Target, a HEPN domain-containing protein from Paenibacillus: MRYSEATKLLLKKSEGSFQSAKTDIENQIYDRAVSSLYYSAFQAVTAYMLHKEIRSKSHTQVRSFVNNELIRPGLISIELGKMYNKLMDMRSDADYSDTVTFTKDQVERLFEKVREFNLSIRNII

Starting binder, a nanobody (VHH): QVQLQESGGGLVQPGGSLRLSCAASGSISDLSYMGWYRQPPGKQREWVATILKNGDIRYADSVKGRFAISRDNAKNTVYLQMNDLKPEDTAVYYCNANYPPSQSWGQGTQVTVSS

Structure prediction before any mutation:
């Protein structure tokens, strides 16, 4: 399938956010790493949606797309879908909560799951 | 895209001091964080120190108490004061700036700690 330039740009932003998460973890900034990982996965899904000529306006529309168009048809595993939904909630905590913290182990496991998620998305574009 | 240039590296005896500078091509006050890495000969690049936008600072255990990171937003420059230098501090030192979804790296400055 042919990629538009807009689709290619979003995939590049997804990879950039993923690499930023790697740097965040190295610098022990785990709340930022959670946010970077969320945006990496979000941008990957948004790239897929754009490739299918679907425009998204919100985080909740993208989450609905993941659940209804990726998980339910079996294009992406249920486990990765649950990871996406949890990551969206965690991003809110990372950005706004004074009391929620994340451990290195939690974030490193999440990093590997997001790598798997983004690969699964690239495999179906 | 912010461009970074390190300076201040050199040859120093054990126990000595050096001050590294990282000059940015633009404003650094809005970047998420800036920091220093180093790559010892034949080893992977390793994290050294970070200063966050809000001023919080973090250090790798190996340099804690000996190195001090600081920032001058008016000069768009981050510094690494390196004291009580040891041979194992020998490395190319790199400056990094993180501003998602992008980040920038400098070209590096050589620090050699040798008798």
């Amino acid at each position: 399938m042919r990629y538009s330039e807009a689709t290619k740009l979003l995939l590049k932003k997804s990879e950039g956010s993923f690499q930023s998460a790697k740097t965040d973890i190295e610098n022990q900034i785990y709340d930022r790493a959670v946010s970077s990982l969320y945006y990496s996965a979000f941008q990957a899904v948004t790239a897929y949606m754009l490739h299918k000529e679907i425009r998204s306006k919100s985080h909740t529309q993208v989450r609905s797309f993941v659940n209804n168009e990726l998980i339910r048809p079996g294009l992406i595993s249920i486990e990765l879908g649950k990871m996406y939904n949890k990551l969206m909630d965690m991003r809110s905590d990372a950005d706004y909560s004074d009391t929620v913290t994340f451990t290195k182990d939690q974030v490193e496991r999440l990093f590997e799951k997001v790598r798997e998620f983004n690969l699964s998305i690239r495999n179906i574009i | 895209q912010v461009q970074l240039q390190e300076s201040g590296g050199g040859l120093v005896q054990p126990g000595g001091s050096l001050r590294l500078s990282c000059a940015a091509s633009g404003s650094i006050s809005d970047l998420s964080y800036m920091g220093w890495y180093r790559q010892p000969p034949g080893k992977q690049r390793e994290w050294v120190a970070t200063i966050l936008k809000n001023g919080d600072i973090r250090y790798a255990d190996s340099v804690k108490g000996r190195f001090a990171i600081s920032r001058d937003n008016a000069k768009n420059t981050v510094y690494l004061q390196m004291n009580d230098l040891k041979p194992e501090d020998t490395a190319v030192y790199y400056c990094n700036a993180n501003y998602p979804p992008s980040q920038s790296w400098g070209q590096g400055t050589q620090v050699t700690v040798s008798s």

The site is a mostly polar helical surface that includes target S20, T23, D24, N27 and R32, along with the loop residues Q28 and I29. The nanobody meets it with all three CDRs and with framework Y37 and W47. Numbering is sequential along each chain rather than by an antibody scheme. All structures and binding effects are computed, not measured.

The first mutant, L52H, replaces a CDR2 leucine that rests against target I29. The prediction is a much worse binder, with no reliable bound structure. A polar imidazole is probably a poor substitute for leucine beside an aliphatic side chain.

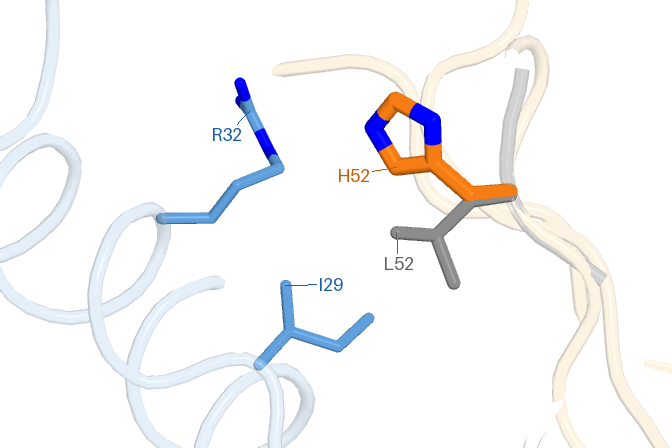
L52H laid onto the earlier design's pose near target I29 and R32, with the old side chain gray, the new one orange and target residues blue. Dashes in these pictures mark polar contacts in a single prediction; only those that persist from model to model count as bonds in the text.

Y33G removes a CDR1 tyrosine that lies against target T23, D24 and I29 and hydrogen-bonds to both the side chain and backbone of D24. Compared with the best design so far, the computed outcome is strongly negative for binding. The model cannot place the mutant with confidence, plausibly because glycine supplies neither the ring surface nor the hydroxyl.

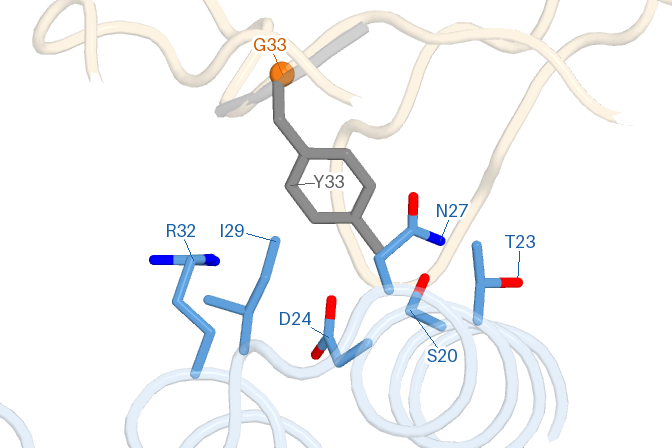
Y33G laid onto the earlier design's pose, with target T23, D24 and I29.

P100D changes a CDR3 proline that only grazes target S20, R32 and S36. The model points to worse binding. No dependable pose emerges, so any pairing of the aspartate with R32 is unsupported, and the contacts leave the loss unexplained.

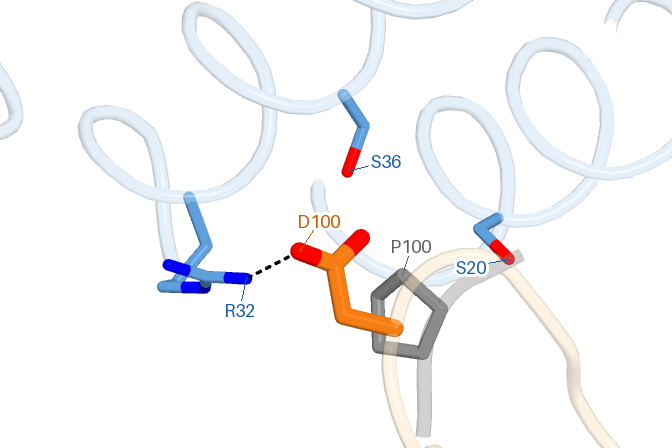
P100D beside target S20, R32 and S36.

N98Q lengthens a CDR3 asparagine in marginal contact with target S20, T23 and D24. It is predicted to make little difference to binding and is not kept. Q98 hydrogen-bonds to S20 and packs against T23, and binder P101 reaches target S17, but binder Y33 loses its packing on T23. These gains and losses may cancel.

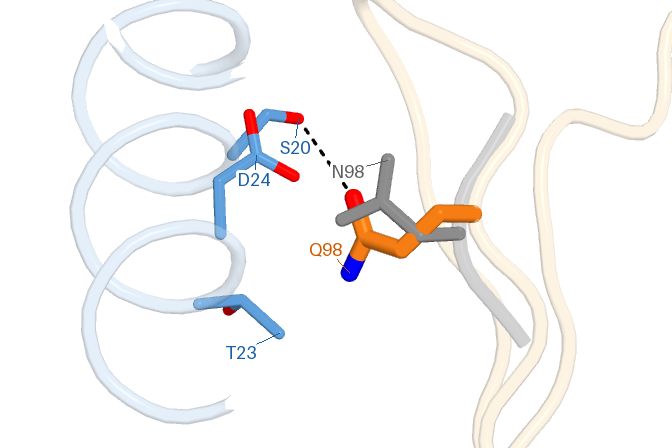
N98Q beside target S20, T23 and D24.

S32D alters a CDR1 serine that hydrogen-bonds to target R32. After this change, the predicted affinity is about the same, and serine stays. The aspartate forms a salt bridge with R32, but the cost of desolvating the charges may leave it worth no more than the original bond.

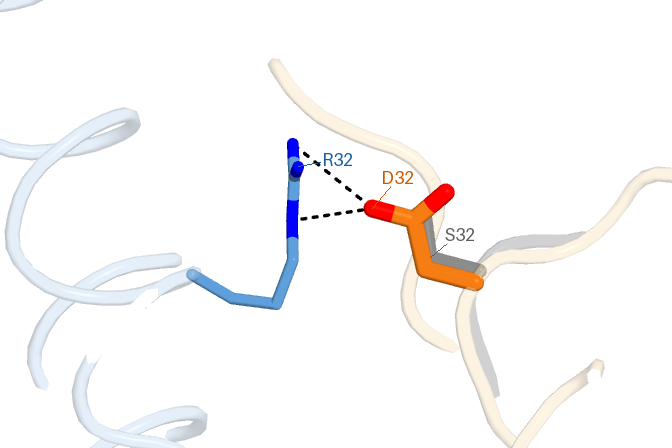
S32D beside target R32.

Y33Q puts an amide in place of the tyrosine that contacts target T23, D24 and I29. In the model, it leaves the binder holding the target far less tightly, without a trustworthy pose. Glutamine can hydrogen-bond yet fares much like glycine, which suggests that the ring's bulk and reach matter.

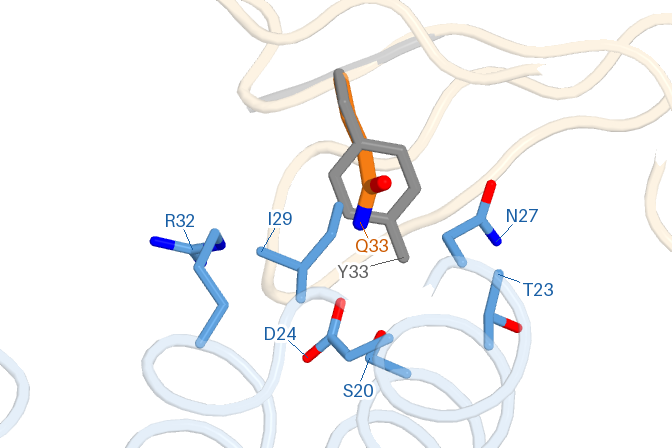
Y33Q laid onto the earlier design's pose, with target T23, D24 and I29.

Q103E changes a CDR3 glutamine that hydrogen-bonds to target T23 and the backbone of Q19. The result is predicted to be a worse binder, and its placement is uncertain. Glutamate has nearly the same shape but lacks the amide donor, which the backbone bond probably requires.

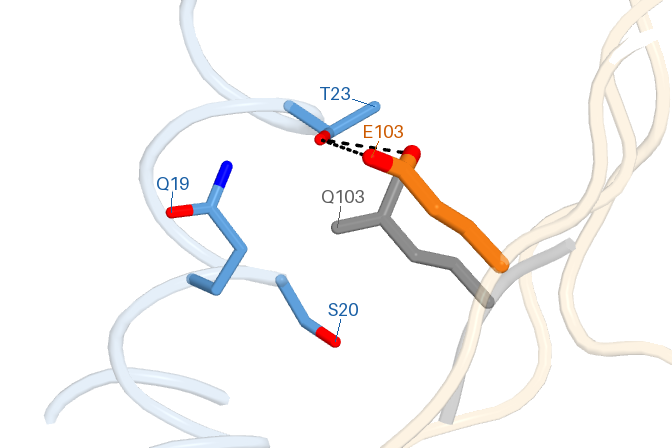
Q103E beside target Q19, S20 and T23.

S32G deletes the binder hydroxyl that bonds to target R32. Against the best design so far, the calculation comes out negative for binding, with no well-defined pose. Since serine and aspartate perform alike, a side-chain partner for R32 appears useful, although glycine may also loosen CDR1.

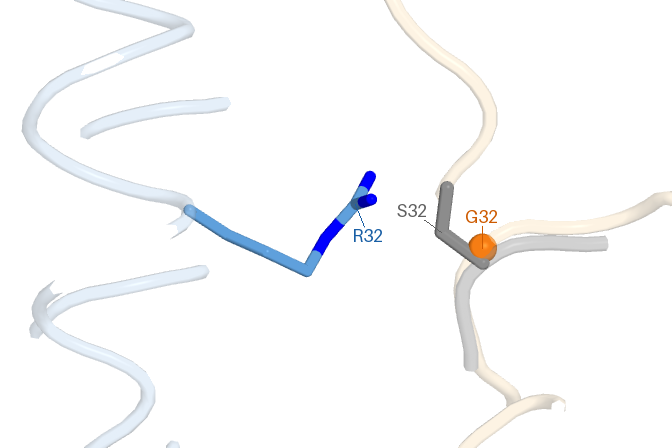
S32G beside target R32.

N98G strips away the asparagine that brushes target S20, T23 and D24. The expected effect is worse binding, and the model settles on no convincing complex. Glutamine is tolerated here, so an amide may contribute more than those light contacts imply, or glycine may make CDR3 too flexible.

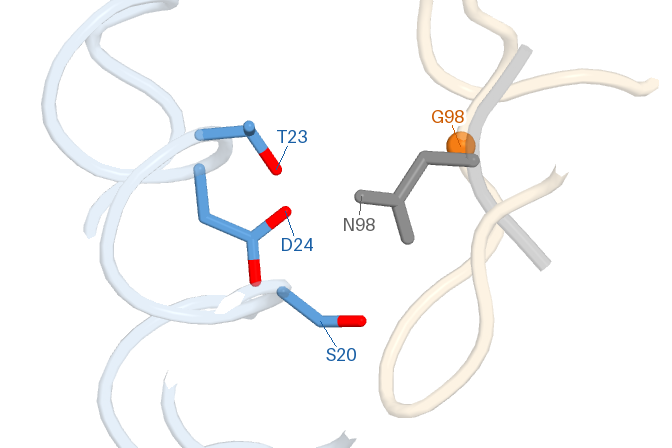
N98G beside target S20, T23 and D24.

N96T changes a residue at the base of CDR3 that makes only glancing contact with target T23. It is predicted to impair binding and yields no reliable pose. So faint an original contact does not explain the loss.

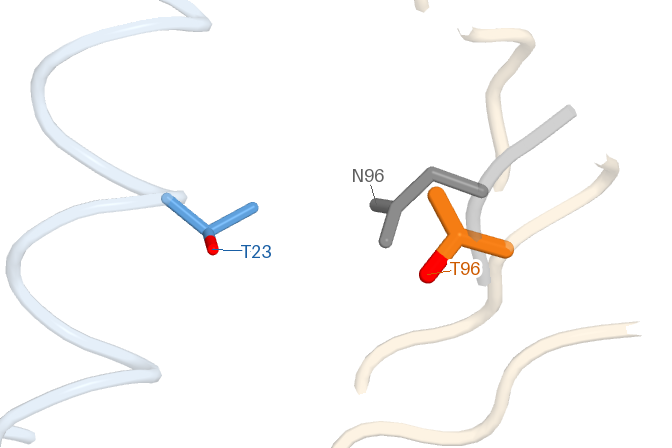
N96T beside target T23.

P100R introduces a long, positive side chain where proline skims target S20, R32 and S36. The predicted affinity is higher, and this mutant becomes the best design so far. R100 packs against target S17, S20, S35, S36 and Y39 and hydrogen-bonds to S35 and S36, while binder P101 gains contact with S17. Reaching this serine-rich patch apparently outweighs the nearby positive charge of target R32.

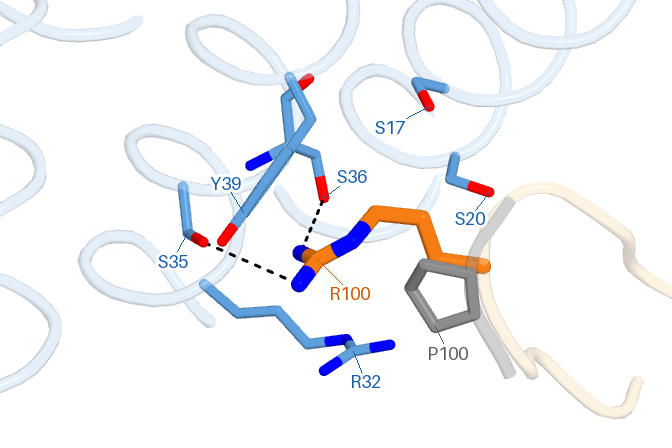
P100R among target S17, S20, R32, S35, S36 and Y39.

R100N shortens the newly adopted arginine, which spans the target serines and Y39. The mutant is expected to bind less tightly than the best design so far. N100 hydrogen-bonds to target S36 and the backbone of R32, but the broad packing and the S35 bond disappear, as does the contact of binder P101 with target G16. Gains elsewhere, including a bond from binder N98 to target D24, do not compensate, suggesting that asparagine is too short.

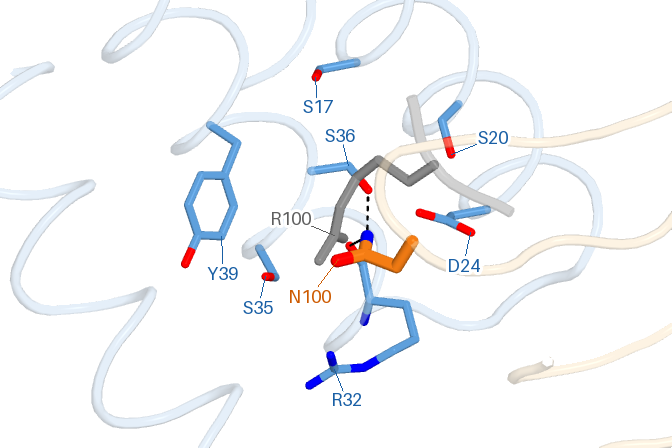
R100N among target S17, S20, R32, S35, S36 and Y39.

G35P, made with R100 in place, replaces a CDR1 glycine that has no consistent target contact. The prediction is a much better binder, and this becomes the best design so far. P35 packs against target N27, and binder N98 now packs on target S20 and hydrogen-bonds to its side chain and backbone. Binder W47 gives up its packing on target E26, N27 and Q28. Proline may fill a gap and restrain the backbone in a way that seats CDR3 more closely.

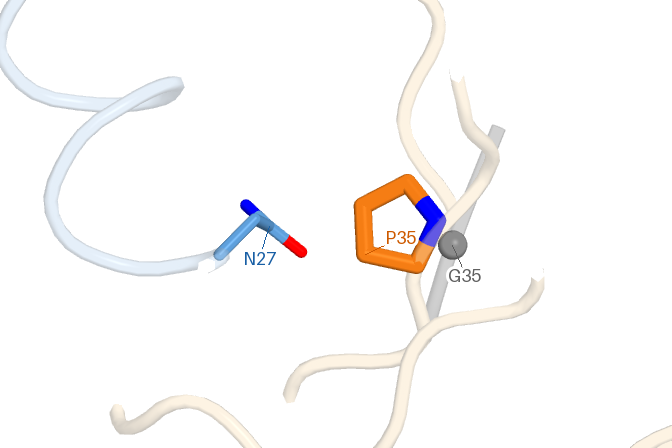
G35P beside target N27.

N98I, on the design carrying both changes, replaces an asparagine whose hydrogen bonds now reach target S20, D24 and, through its own backbone, R32. Relative to that design, the computed outcome is strongly negative for binding. I98 makes only slight contact with target T23. Binder W47 regains some packing, but R100 loses its S17 contact and S35 bond. A branched hydrocarbon cannot replace the amide's bonds and seems to unsettle the neighboring loop.

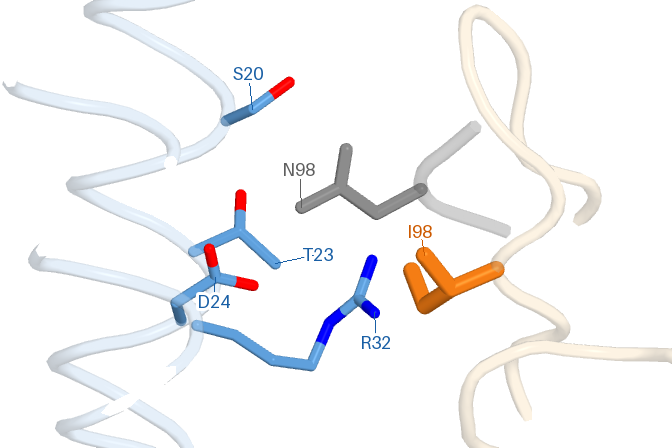
N98I beside target S20, T23, D24 and R32.

R100W substitutes a large aromatic for the arginine that packs among the target serines and bonds to S35 and S36. The model indicates much worse binding. W100 hydrogen-bonds to target S17 and packs on S17, S36 and Y39, but both arginine bonds are gone. Binder N98 also loses its bond to target R32, and P101 its contacts with K13 and G16. The rigid indole probably fits this polar patch less well than a slender, flexible donor.

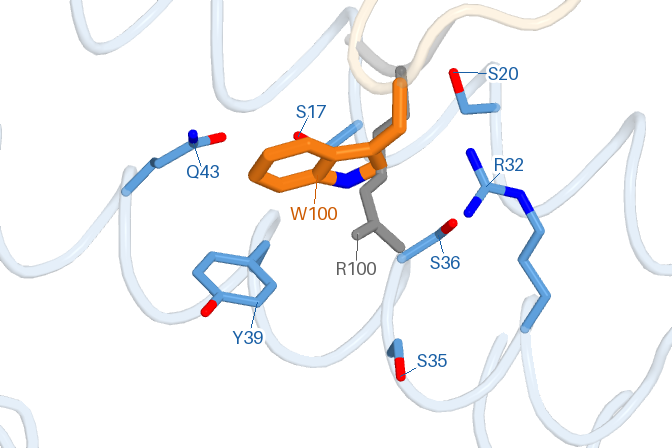
R100W among target S17, S20, R32, S35, S36 and Y39.

P101I changes a CDR3 proline lying against target K13, G16 and S17. It is predicted to weaken binding. I101 retains only the K13 contact, and binder R100 stops packing on target S17, S20 and S35, despite gaining a backbone bond to S20. Binder W47 again recovers some packing. Proline likely both fits close to the helix and holds its neighbor in position.

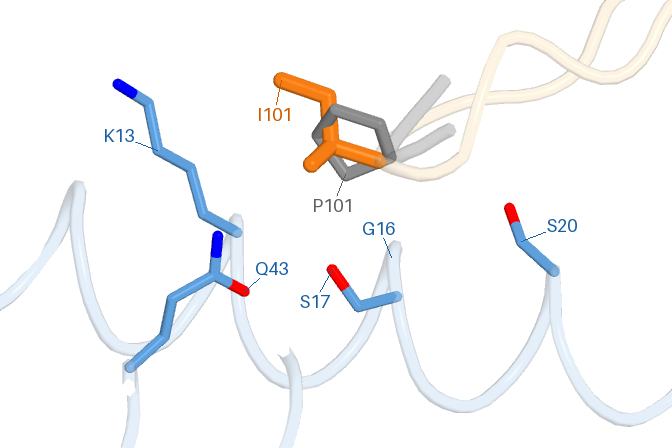
P101I beside target K13, G16, S17 and S20.

L52F enlarges the CDR2 leucine that sits against target I29. With this change, the modelled affinity is lower. F52 still packs on I29, so the contacts do not account for the drop. Taken with the histidine result, it suggests that a flat ring suits this spot less well than leucine.

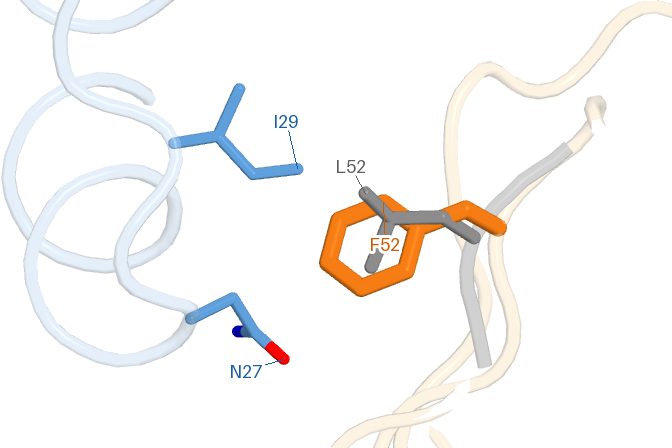
L52F beside target N27 and I29.

N98E places a negative charge at the asparagine that bonds to target S20, D24 and R32. The mutant is expected to hold the target far less tightly, and no credible pose is found. Glutamate lacks a side-chain donor and would sit near the acidic D24, a likely source of repulsion.

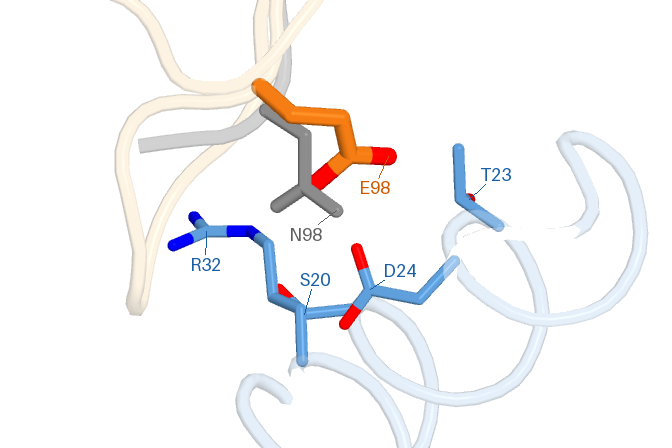
N98E laid onto the earlier design's pose, with target S20, T23, D24 and R32.

The best design overall is G35P + P100R. It is predicted to bind far better than the starting nanobody, and its interface is modelled with confidence.

Final sequence: QVQLQESGGGLVQPGGSLRLSCAASGSISDLSYMPWYRQPPGKQREWVATILKNGDIRYADSVKGRFAISRDNAKNTVYLQMNDLKPEDTAVYYCNANYRPSQSWGQGTQVTVSS

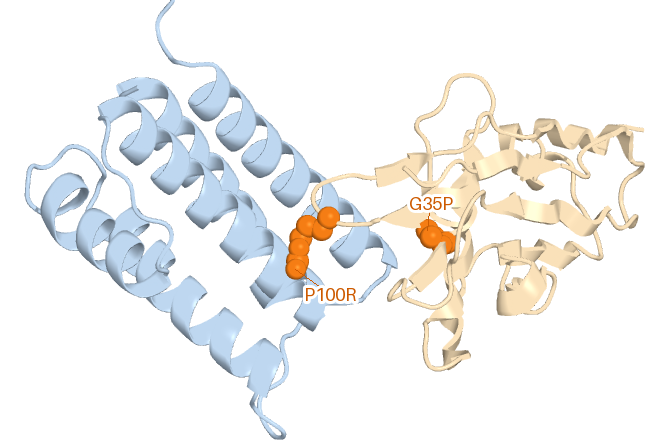
The final complex, with the target pale blue, the binder pale orange and the side chains that differ from the start shown as orange spheres.

For this target, the predictions favor a binder that combines close packing with well-placed hydrogen-bond donors. In CDR1 and CDR2, that means tyrosine at 33 across target T23, D24 and I29, proline at 35 against N27, leucine at 52 against I29, and a small polar residue at 32 beside target R32. Binder Y37, W47 and T50 also bond to target N27, though their importance is untested.

In CDR3, the predictions favor arginine at 100 to reach target S35 and S36, proline at 101 against the helix at K13, G16 and S17, and neutral amides at 96, 98 and 103. N98 engages target S20 and D24, and Q103 engages Q19 and T23. They argue against glycine at binder 32, 33 or 98, glutamine at 33, the tested rings at 52 and 100, isoleucine at 98 or 101, and short side chains at 100. Added negative charge is neutral at best, and is unfavorable at all three CDR3 positions where it is tried.